Designing a nanobody against a Glycomyces YwqK family antitoxin

The target is a YwqK family antitoxin from a Glycomyces toxin-antitoxin system, possibly a single domain of the protein. The site spans several of its strands and adjoining loops and helices, mixing hydrophobic and charged side chains.

Target sequence: MGQEELTDTSAMPRVPDDDLDVDGDQRFSYEGRRFTGIGFEENRGGGRDEIAYRDGYQHGPARTIAADGTVLVEDWYCKAFRHGVSRQFRPDGSLAAAVAYDGGTVVWRVAFDGGVATEQWALPSDAPEQESIAKTRTVYDLPPVPGPSAAASLGVH

Starting nanobody: QVQLVESGGGPVEAGGSLRLSCAASGRDAGDSFMAWFRQAPGKEREFLSVLTPFGTLLSIADSVKGRFTMSRDPAKITVYLQMNGLKPEDTAVYYCAASPSAFGFSSRGKLGAVDWGQGTQVTVSS

The two are predicted to dock like this:
């Protein structure tokens, strides 16, 4: 939950990144108040980086957009954690990779060529990291992360 | 954190070629965006190129476009910078960098920690 609220940005405040203040805990403010909205800046390729915030934390999509408008990278955050399915695209717009983060930890990844999965990996269900991942999700009330079958489904975060 | 070690630098004649390597290790190495930067004496560090973890080019600096090519080992533990047509102006210390996010390499760098290598010297003689 939370991702859909920030993907419709037509009514959200849009603020240049230069106008945001950040504290030592990575909390963002605009005009003295915790920021909810979209921060943006020109990226090194002549395109645009856009970052969604809620109550001063990164929350929702974070996108690297090429000069021609092509989305090259779409990451997702929840309560400042990198959380959900991150997707990377080629310059022609085709999906190159999907990587799932659960509270900041990679839990699976899939690479694509020509629409076909060419490589995939998932954290084993018995890996020792699973306990700390579940604890983090519970402590911070993070939503479940979709499984690898969602890798090609662009609407699933 | 990602540990980064550059190699392959050295002296080279103008018009020559070099291939720099950056060996990455650590828990997050295979899931990092990887970049090359350089710093000439008395100048600020200059961005050159950045790849996604899967080897997709996100950006390359105009100053080296057509001459430098960045690539990534399919195993995602090593990135390369192939430098062709080298000029005396390319003389610099070359740094490999890693970040969990492409935003770590933005000019403002507000998001994402960046891990840096120690650098490797490239010296181009005329």
């Amino acid at each position: 939950m939370g991702q859909e609220e920030l993907t419709d940005t037509s009514a959200m405040p849009r603020v240049p990144d230069d106008d945001l203040d950040v504290d030592g805990d990575q909390r963002f403010s605009y005009e003295g108040r915790r920021f909810t909205g979209i921060g943006f800046e020109e990226n090194r390729g002549g395109g645009r980086d856009e970052i969604a915030y809620r109550d001063g934390y990164q929350h929702g999509p974070a996108r690297t957009i090429a000069a021609d408008g092509t989305v090259l990278v779409e990451d997702w955050y929840c309560k400042a954690f990198r959380h959900g399915v991150s997707r990377q695209f080629r310059p022609d717009g085709s999906l190159a990779a999907a990587v799932a983060y659960d509270g900041g930890t990679v839990v699976w990844r899939v690479a694509f060529d020509g629409g076909v999965a060419t490589e995939q990996w998932a954290l084993p269900s018995d890996a020792p990291e699973q306990e700390s991942i579940a604890k983090t999700r519970t402590v911070y009330d993070l939503p479940p992360v979709p499984g690898p079958s969602a890798a090609a489904s662009l609407g699933v975060h | 954190q990602v540990q980064l070690v550059e190699s392959g630098g050295g002296p080279v004649e103008a018009g020559g070629s070099l291939r720099l390597s950056c060996a990455a290790s650590g828990r997050d190495a295979g899931d990092s965006f990887m970049a090359w930067f350089r710093q000439a004496p008395g100048k600020e560090r200059e961005f050159l190129s950045v790849l996604t973890p899967f080897g997709t080019l996100l950006s390359i600096a105009d100053s080296v476009k057509g001459r430098f090519t960045m690539s990534r080992d399919p195993a995602k533990i090593t990135v390369y910078l192939q430098m062709n047509g080298l000029k005396p102006e390319d003389t610099a210390v070359y740094y490999c960098a890693a970040s969990p996010s492409a935003f770590g390499f933005s000019s403002r760098g507000k998001l994402g920690a960046v891990d840096w290598g120690q650098g490797t010297q490239v010296t181009v003689s005329s």

Residues are numbered sequentially along each chain, not by an antibody scheme. All structures are modelled, and all effects on binding are computed from those models rather than measured. Each step makes one or more swaps in the parent, the best design so far, and is compared with it.

1. How would a D31L/F103N variant compare with the starting nanobody in affinity? Its predicted affinity is lower. In the parent, Asp31 of CDR1 touches the target's Val106 and forms a salt bridge with Arg109, while Phe103 of CDR3 rests against the target's Asp49, Ile51, Ala62 and Arg63. The variant cannot be placed reliably on the target. Losing either the charge or the ring could be responsible.

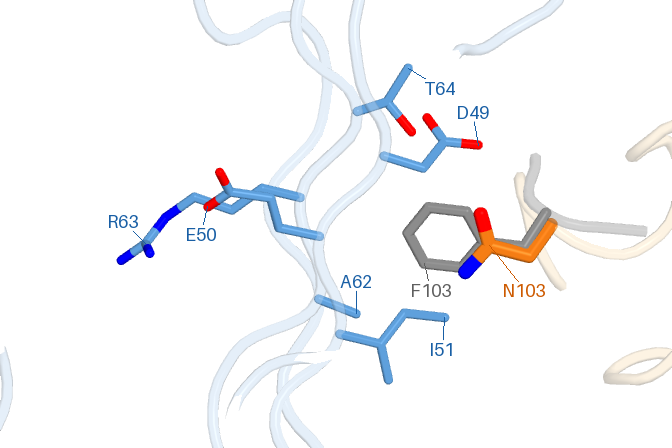
F103N near the target's Asp49, Ile51, Ala62 and Arg63, with the old side chain gray, the new one orange and target residues blue. In every panel, a dashed line is a polar contact in that particular model; the text counts only contacts that most of the models share.

2. Is the F54S/S59H variant going to bind worse? No, it is predicted to bind far better. In CDR2, Phe54 only grazes the target's Gln88 and Ala111, whereas Ser54 hydrogen-bonds to Gln88 through both backbone and side chain. Ser59 hardly reaches the target's Arg44 and Gly45, but the larger His59 lies against both, and Asn43 too. Either improvement could account for the gain, and both swaps enter the parent.

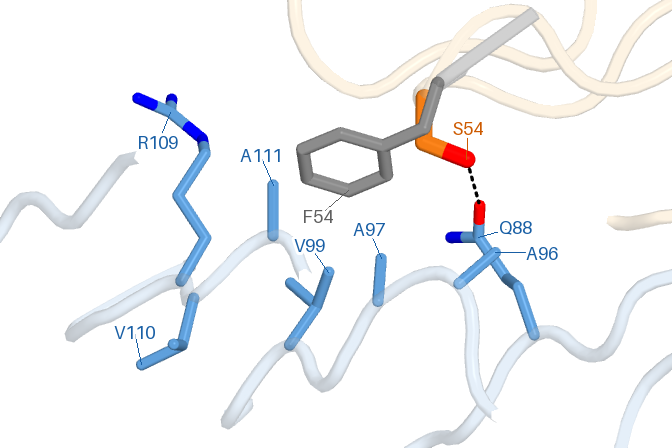
F54S beside the target's Gln88, Ala97 and Ala111.

3. Could S54T/K110V give the binder a tighter hold? No, the predicted hold is much looser. Thr54 keeps a hydroxyl yet loses the hydrogen bonds to the target's Gln88, perhaps because its extra methyl spoils the geometry. In CDR3, Lys110 forms a salt bridge with the target's Asp17, hydrogen-bonds to the backbone of Asp17 and Leu20, and touches Phe28. Val110 retains only the Phe28 contact. New bonds from the binder's Ser107 to the target's Glu41 do not appear to compensate.

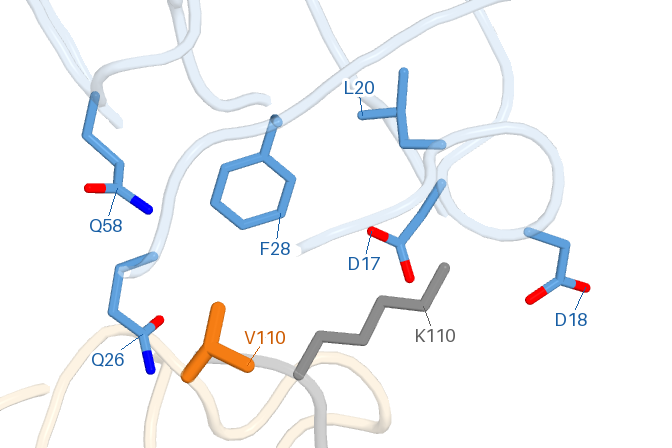
K110V with the target's Asp17, Leu20 and Phe28.

4. What is the expected effect of H59V/F105V? It is expected to diminish binding. Val59 reaches only the target's Gly45, giving up the histidine's contacts with Asn43 and Arg44. In CDR3, the backbone hydrogen bond from Phe105 to the target's Arg44 dwindles to a glancing contact with valine. The binder shifts, bringing its framework Phe37 against Arg44 but breaking the backbone bond from Ser54 to the target's Gln88. Both swaps loosen the grip around Arg44, which may explain the drop.

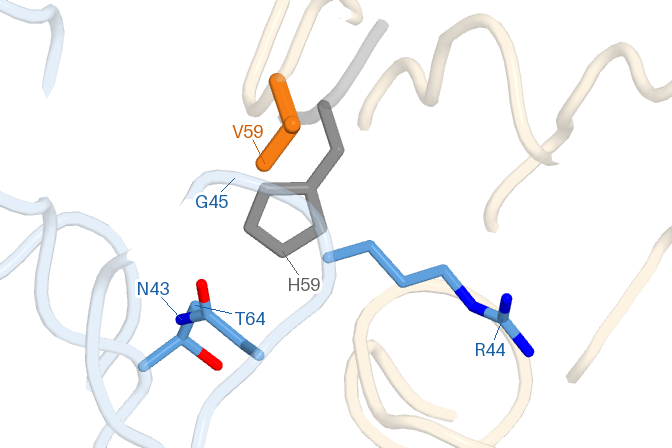
H59V next to the target's Asn43, Arg44 and Gly45.

5. How should L58I be ranked against the parent? Below it in predicted binding. Leu58 of CDR2 touches the target's Thr64 and Leu72, while Ile58 touches only Leu72. The binder's His59 also loses the target's Asn43, and Lys110 its bond to Leu20, although Ser107 gains one to Glu41. Isoleucine branches closer to the backbone than leucine, so shape seems to matter here as well as hydrophobicity.

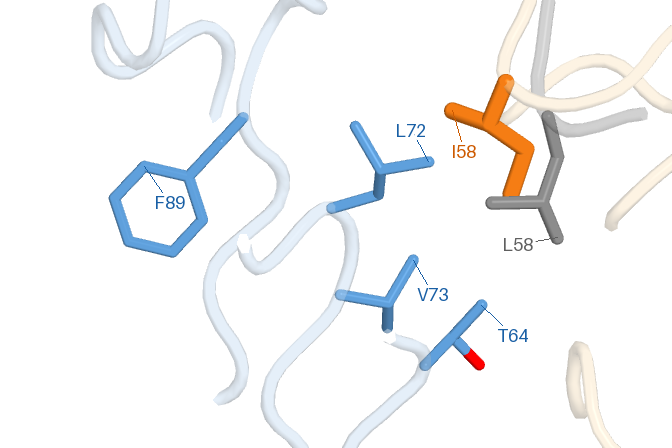
L58I facing the target's Thr64 and Leu72.

6. Is binding stronger or weaker with R108H/K110I? Weaker, by prediction. Arg108 of CDR3 forms salt bridges with the target's Asp17 and Asp18. His108 still touches Asp17 and hydrogen-bonds to Asp18 and Glu41, but histidine is mostly uncharged at neutral pH and the bridges vanish. Ile110, like valine before it, keeps only the target's Phe28. Removing two positive charges from opposite an acidic patch is the likely cost.

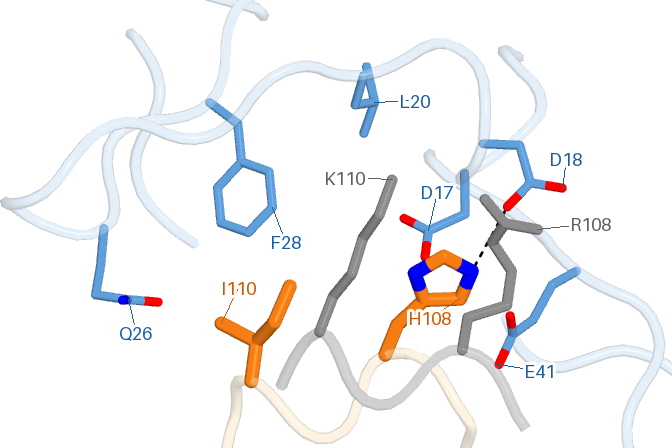
R108H/K110I by the target's Asp17, Asp18, Phe28 and Glu41.

7. How would affinity compare with F103L/F105W? It is predicted to be much lower. Leucine replaces the binder's ring that covers the target's Asp49, Ile51, Ala62 and Arg63, and tryptophan adds bulk where the binder's backbone bonds to Arg44. No dependable binding arrangement emerges, so the contacts cannot show which swap does the damage.

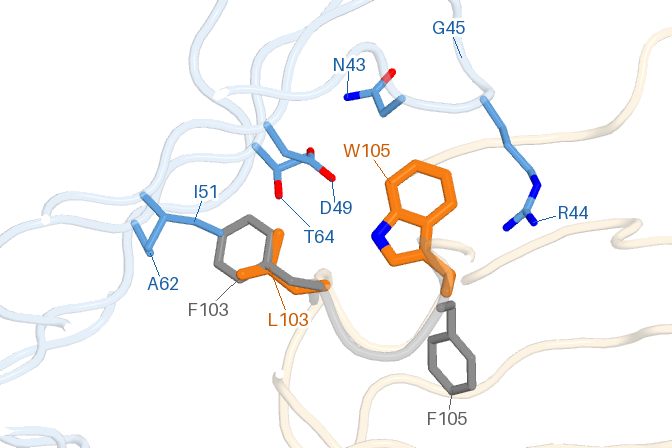
F103L/F105W among the target's Arg44, Asp49, Ile51 and Ala62.

8. Will the A102L/R108H variant bind worse? Yes, far worse in the prediction. Ala102 of CDR3 only brushes the target's Thr64, and Arg108 supplies salt bridges to Asp17 and Asp18. The variant settles into no clear position. Since His108 still allows a defined complex in step 6, crowding by Leu102 is a plausible contributor, though it is never tested alone.

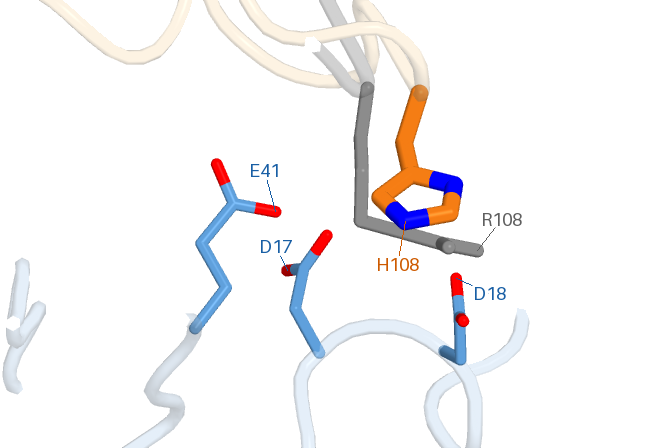
R108H near the target's Asp17, Asp18 and Glu41.

9. Could T52I/R108H tighten the hold? No, the computed hold is far looser. Thr52 of CDR2 hydrogen-bonds to the target's Gln88, whereas Ile52 has no hydroxyl and lies against Leu72 and Val73 instead. His108 bonds to the target's Asp18 without a salt bridge. The binder moves, gaining a few contacts but losing others, including the side-chain bond from Ser54 to Gln88. The new hydrophobic contacts seem a poor trade for the polar ones.

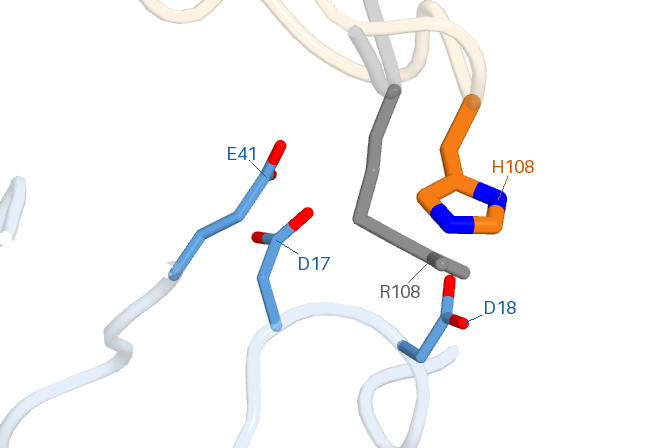
R108H alongside the target's Asp17, Asp18 and Glu41.

10. What effect should we expect from S106T/S107R? It is expected to diminish binding greatly. In CDR3, Thr106 preserves serine's hydrogen bond to the target's Glu41 and adds some packing. Ser107 skims the target's Arg44, and Arg107 finds no lasting partner, possibly because like charges repel. The binder shifts, and Ser54 loses its bonds to the target's Gln88. That distant loss may matter more than the local changes.

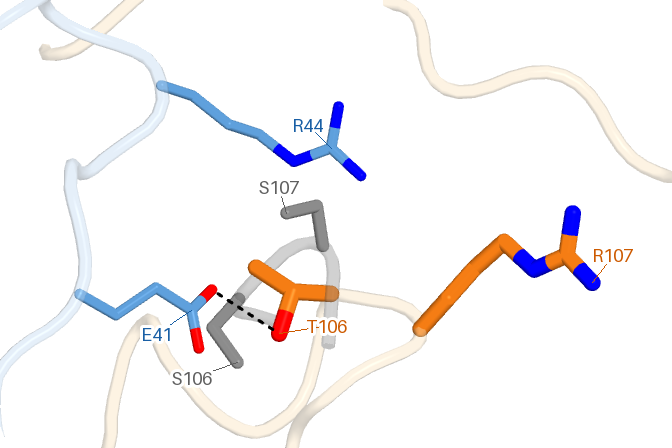
S106T/S107R with the target's Glu41 and Arg44.

11. Where should F103Y rank against the parent? Far below it in predicted binding. The binder's Tyr103 still meets the target's Asp49, Ile51 and Ala62, and its hydroxyl bonds to the backbone of Arg63. Yet CDR2 suffers: Ser54, Leu58 and His59 lose contacts with the target's Gln88, Leu72 and Asn43, respectively. Accommodating the hydroxyl may disturb how the binder sits, so a new hydrogen bond need not be a net gain.

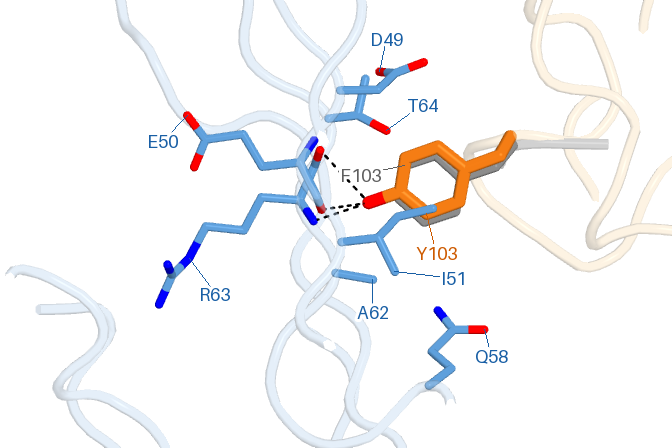
F103Y against the target's Asp49, Ile51, Ala62 and Arg63.

12. Does F33L make binding stronger or weaker? Much weaker, as modelled. Phe33 of CDR1 leans on the target's Val73, while Leu33 keeps no consistent contact. Despite small gains elsewhere, the binder's Ser54, His59 and Arg108 lose contacts with the target's Gln88, Asn43 and Glu41, respectively. The ring probably offers reach and support that a smaller side chain cannot.

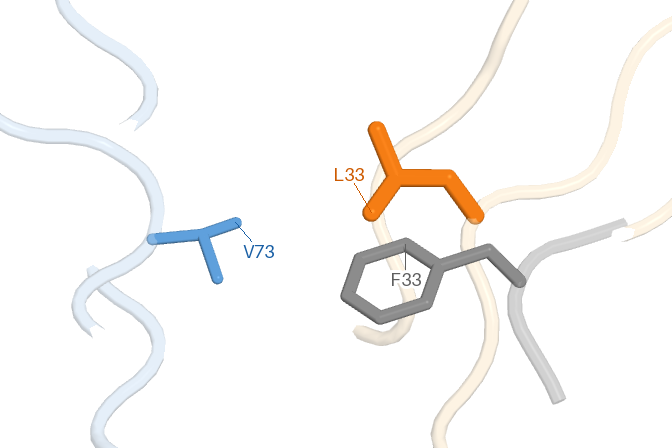
F33L opposite the target's Val73.

13. How would affinity compare if the only change were F33N? Predicted affinity is far lower. A small polar amide replaces the binder's ring facing the target's hydrophobic Val73, and no trustworthy complex results. With the leucine outcome, this suggests that position 33 needs a large, flat side chain.

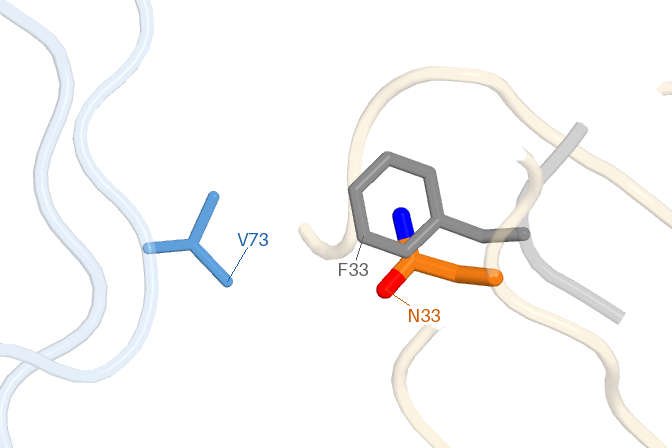
F33N opposite the target's Val73.

14. Is the T56L variant going to bind worse? No, it is predicted to bind better. Thr56 of CDR2 sits at the edge of contact with the target's Phe89, Arg90 and Ala96. Leu56 settles against all three and Gln88 as well. The longer nonpolar side chain apparently fills space that threonine leaves open, and the swap joins the parent.

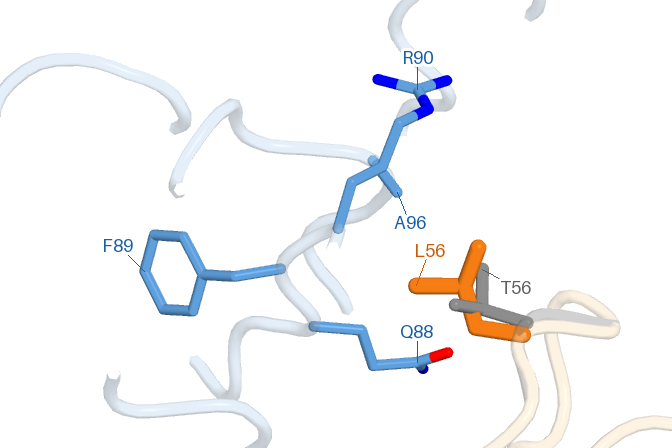
T56L beside the target's Gln88, Phe89, Arg90 and Ala96.

15. Could S106R/R108K give a tighter hold? Yes, the predicted hold is tighter. In this parent, Ser106 makes only faint contact with the target's Glu41 and Arg44, and Arg108 touches Glu41 and forms a salt bridge with Asp17. Afterwards, Arg106 bridges to both Asp17 and Glu41, while Lys108 pairs with Asp18. The two positive side chains seem to share out the acidic patch, though neither can be credited alone. Both swaps are kept.

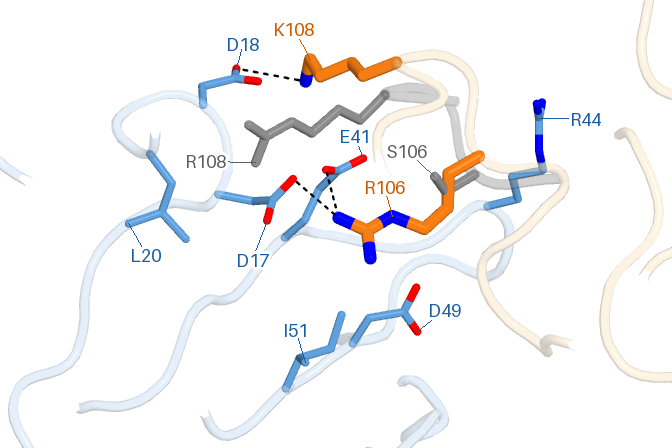
S106R/R108K with the target's Asp17, Asp18 and Glu41.

The best design carries F54S/T56L/S59H/S106R/R108K. It is predicted to bind far better than the start, with a confidently modelled interface.

Final nanobody: QVQLVESGGGPVEAGGSLRLSCAASGRDAGDSFMAWFRQAPGKEREFLSVLTPSGLLLHIADSVKGRFTMSRDPAKITVYLQMNGLKPEDTAVYYCAASPSAFGFRSKGKLGAVDWGQGTQVTVSS

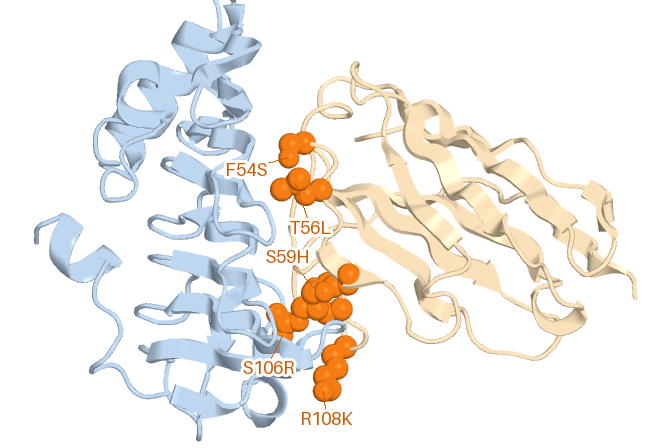
The whole final complex, with the target pale blue, the binder pale orange and the side chains that differ from the start as orange spheres.

What does this target want from a binder? The predictions favor long, positive side chains at binder positions 106, 108 and 110, facing the target's Asp17, Asp18 and Glu41. Around the target's Gln88, they favor the small hydrogen-bonding Thr52 and Ser54, with Leu56 supplying nonpolar contact nearby. His59 suits the target's Asn43 to Gly45 stretch, and Asp31 complements its Arg109. Most of these preferences rest on paired swaps.

Single swaps give the clearest evidence, and it concerns shape. Besides Leu56, the predictions favor the binder's Phe33 against the target's Val73, Leu58 against Thr64 and Leu72, and Phe103 against Ile51 and Ala62. They argue against shrinking the ring at 33, adding a hydroxyl at 103 or moving the branch at 58. More tentatively, they discourage removing positive charge at 108 or 110, adding bulk at 102 and placing arginine at 107. Above all, they favor new contacts that leave the bonds to the target's Gln88 intact.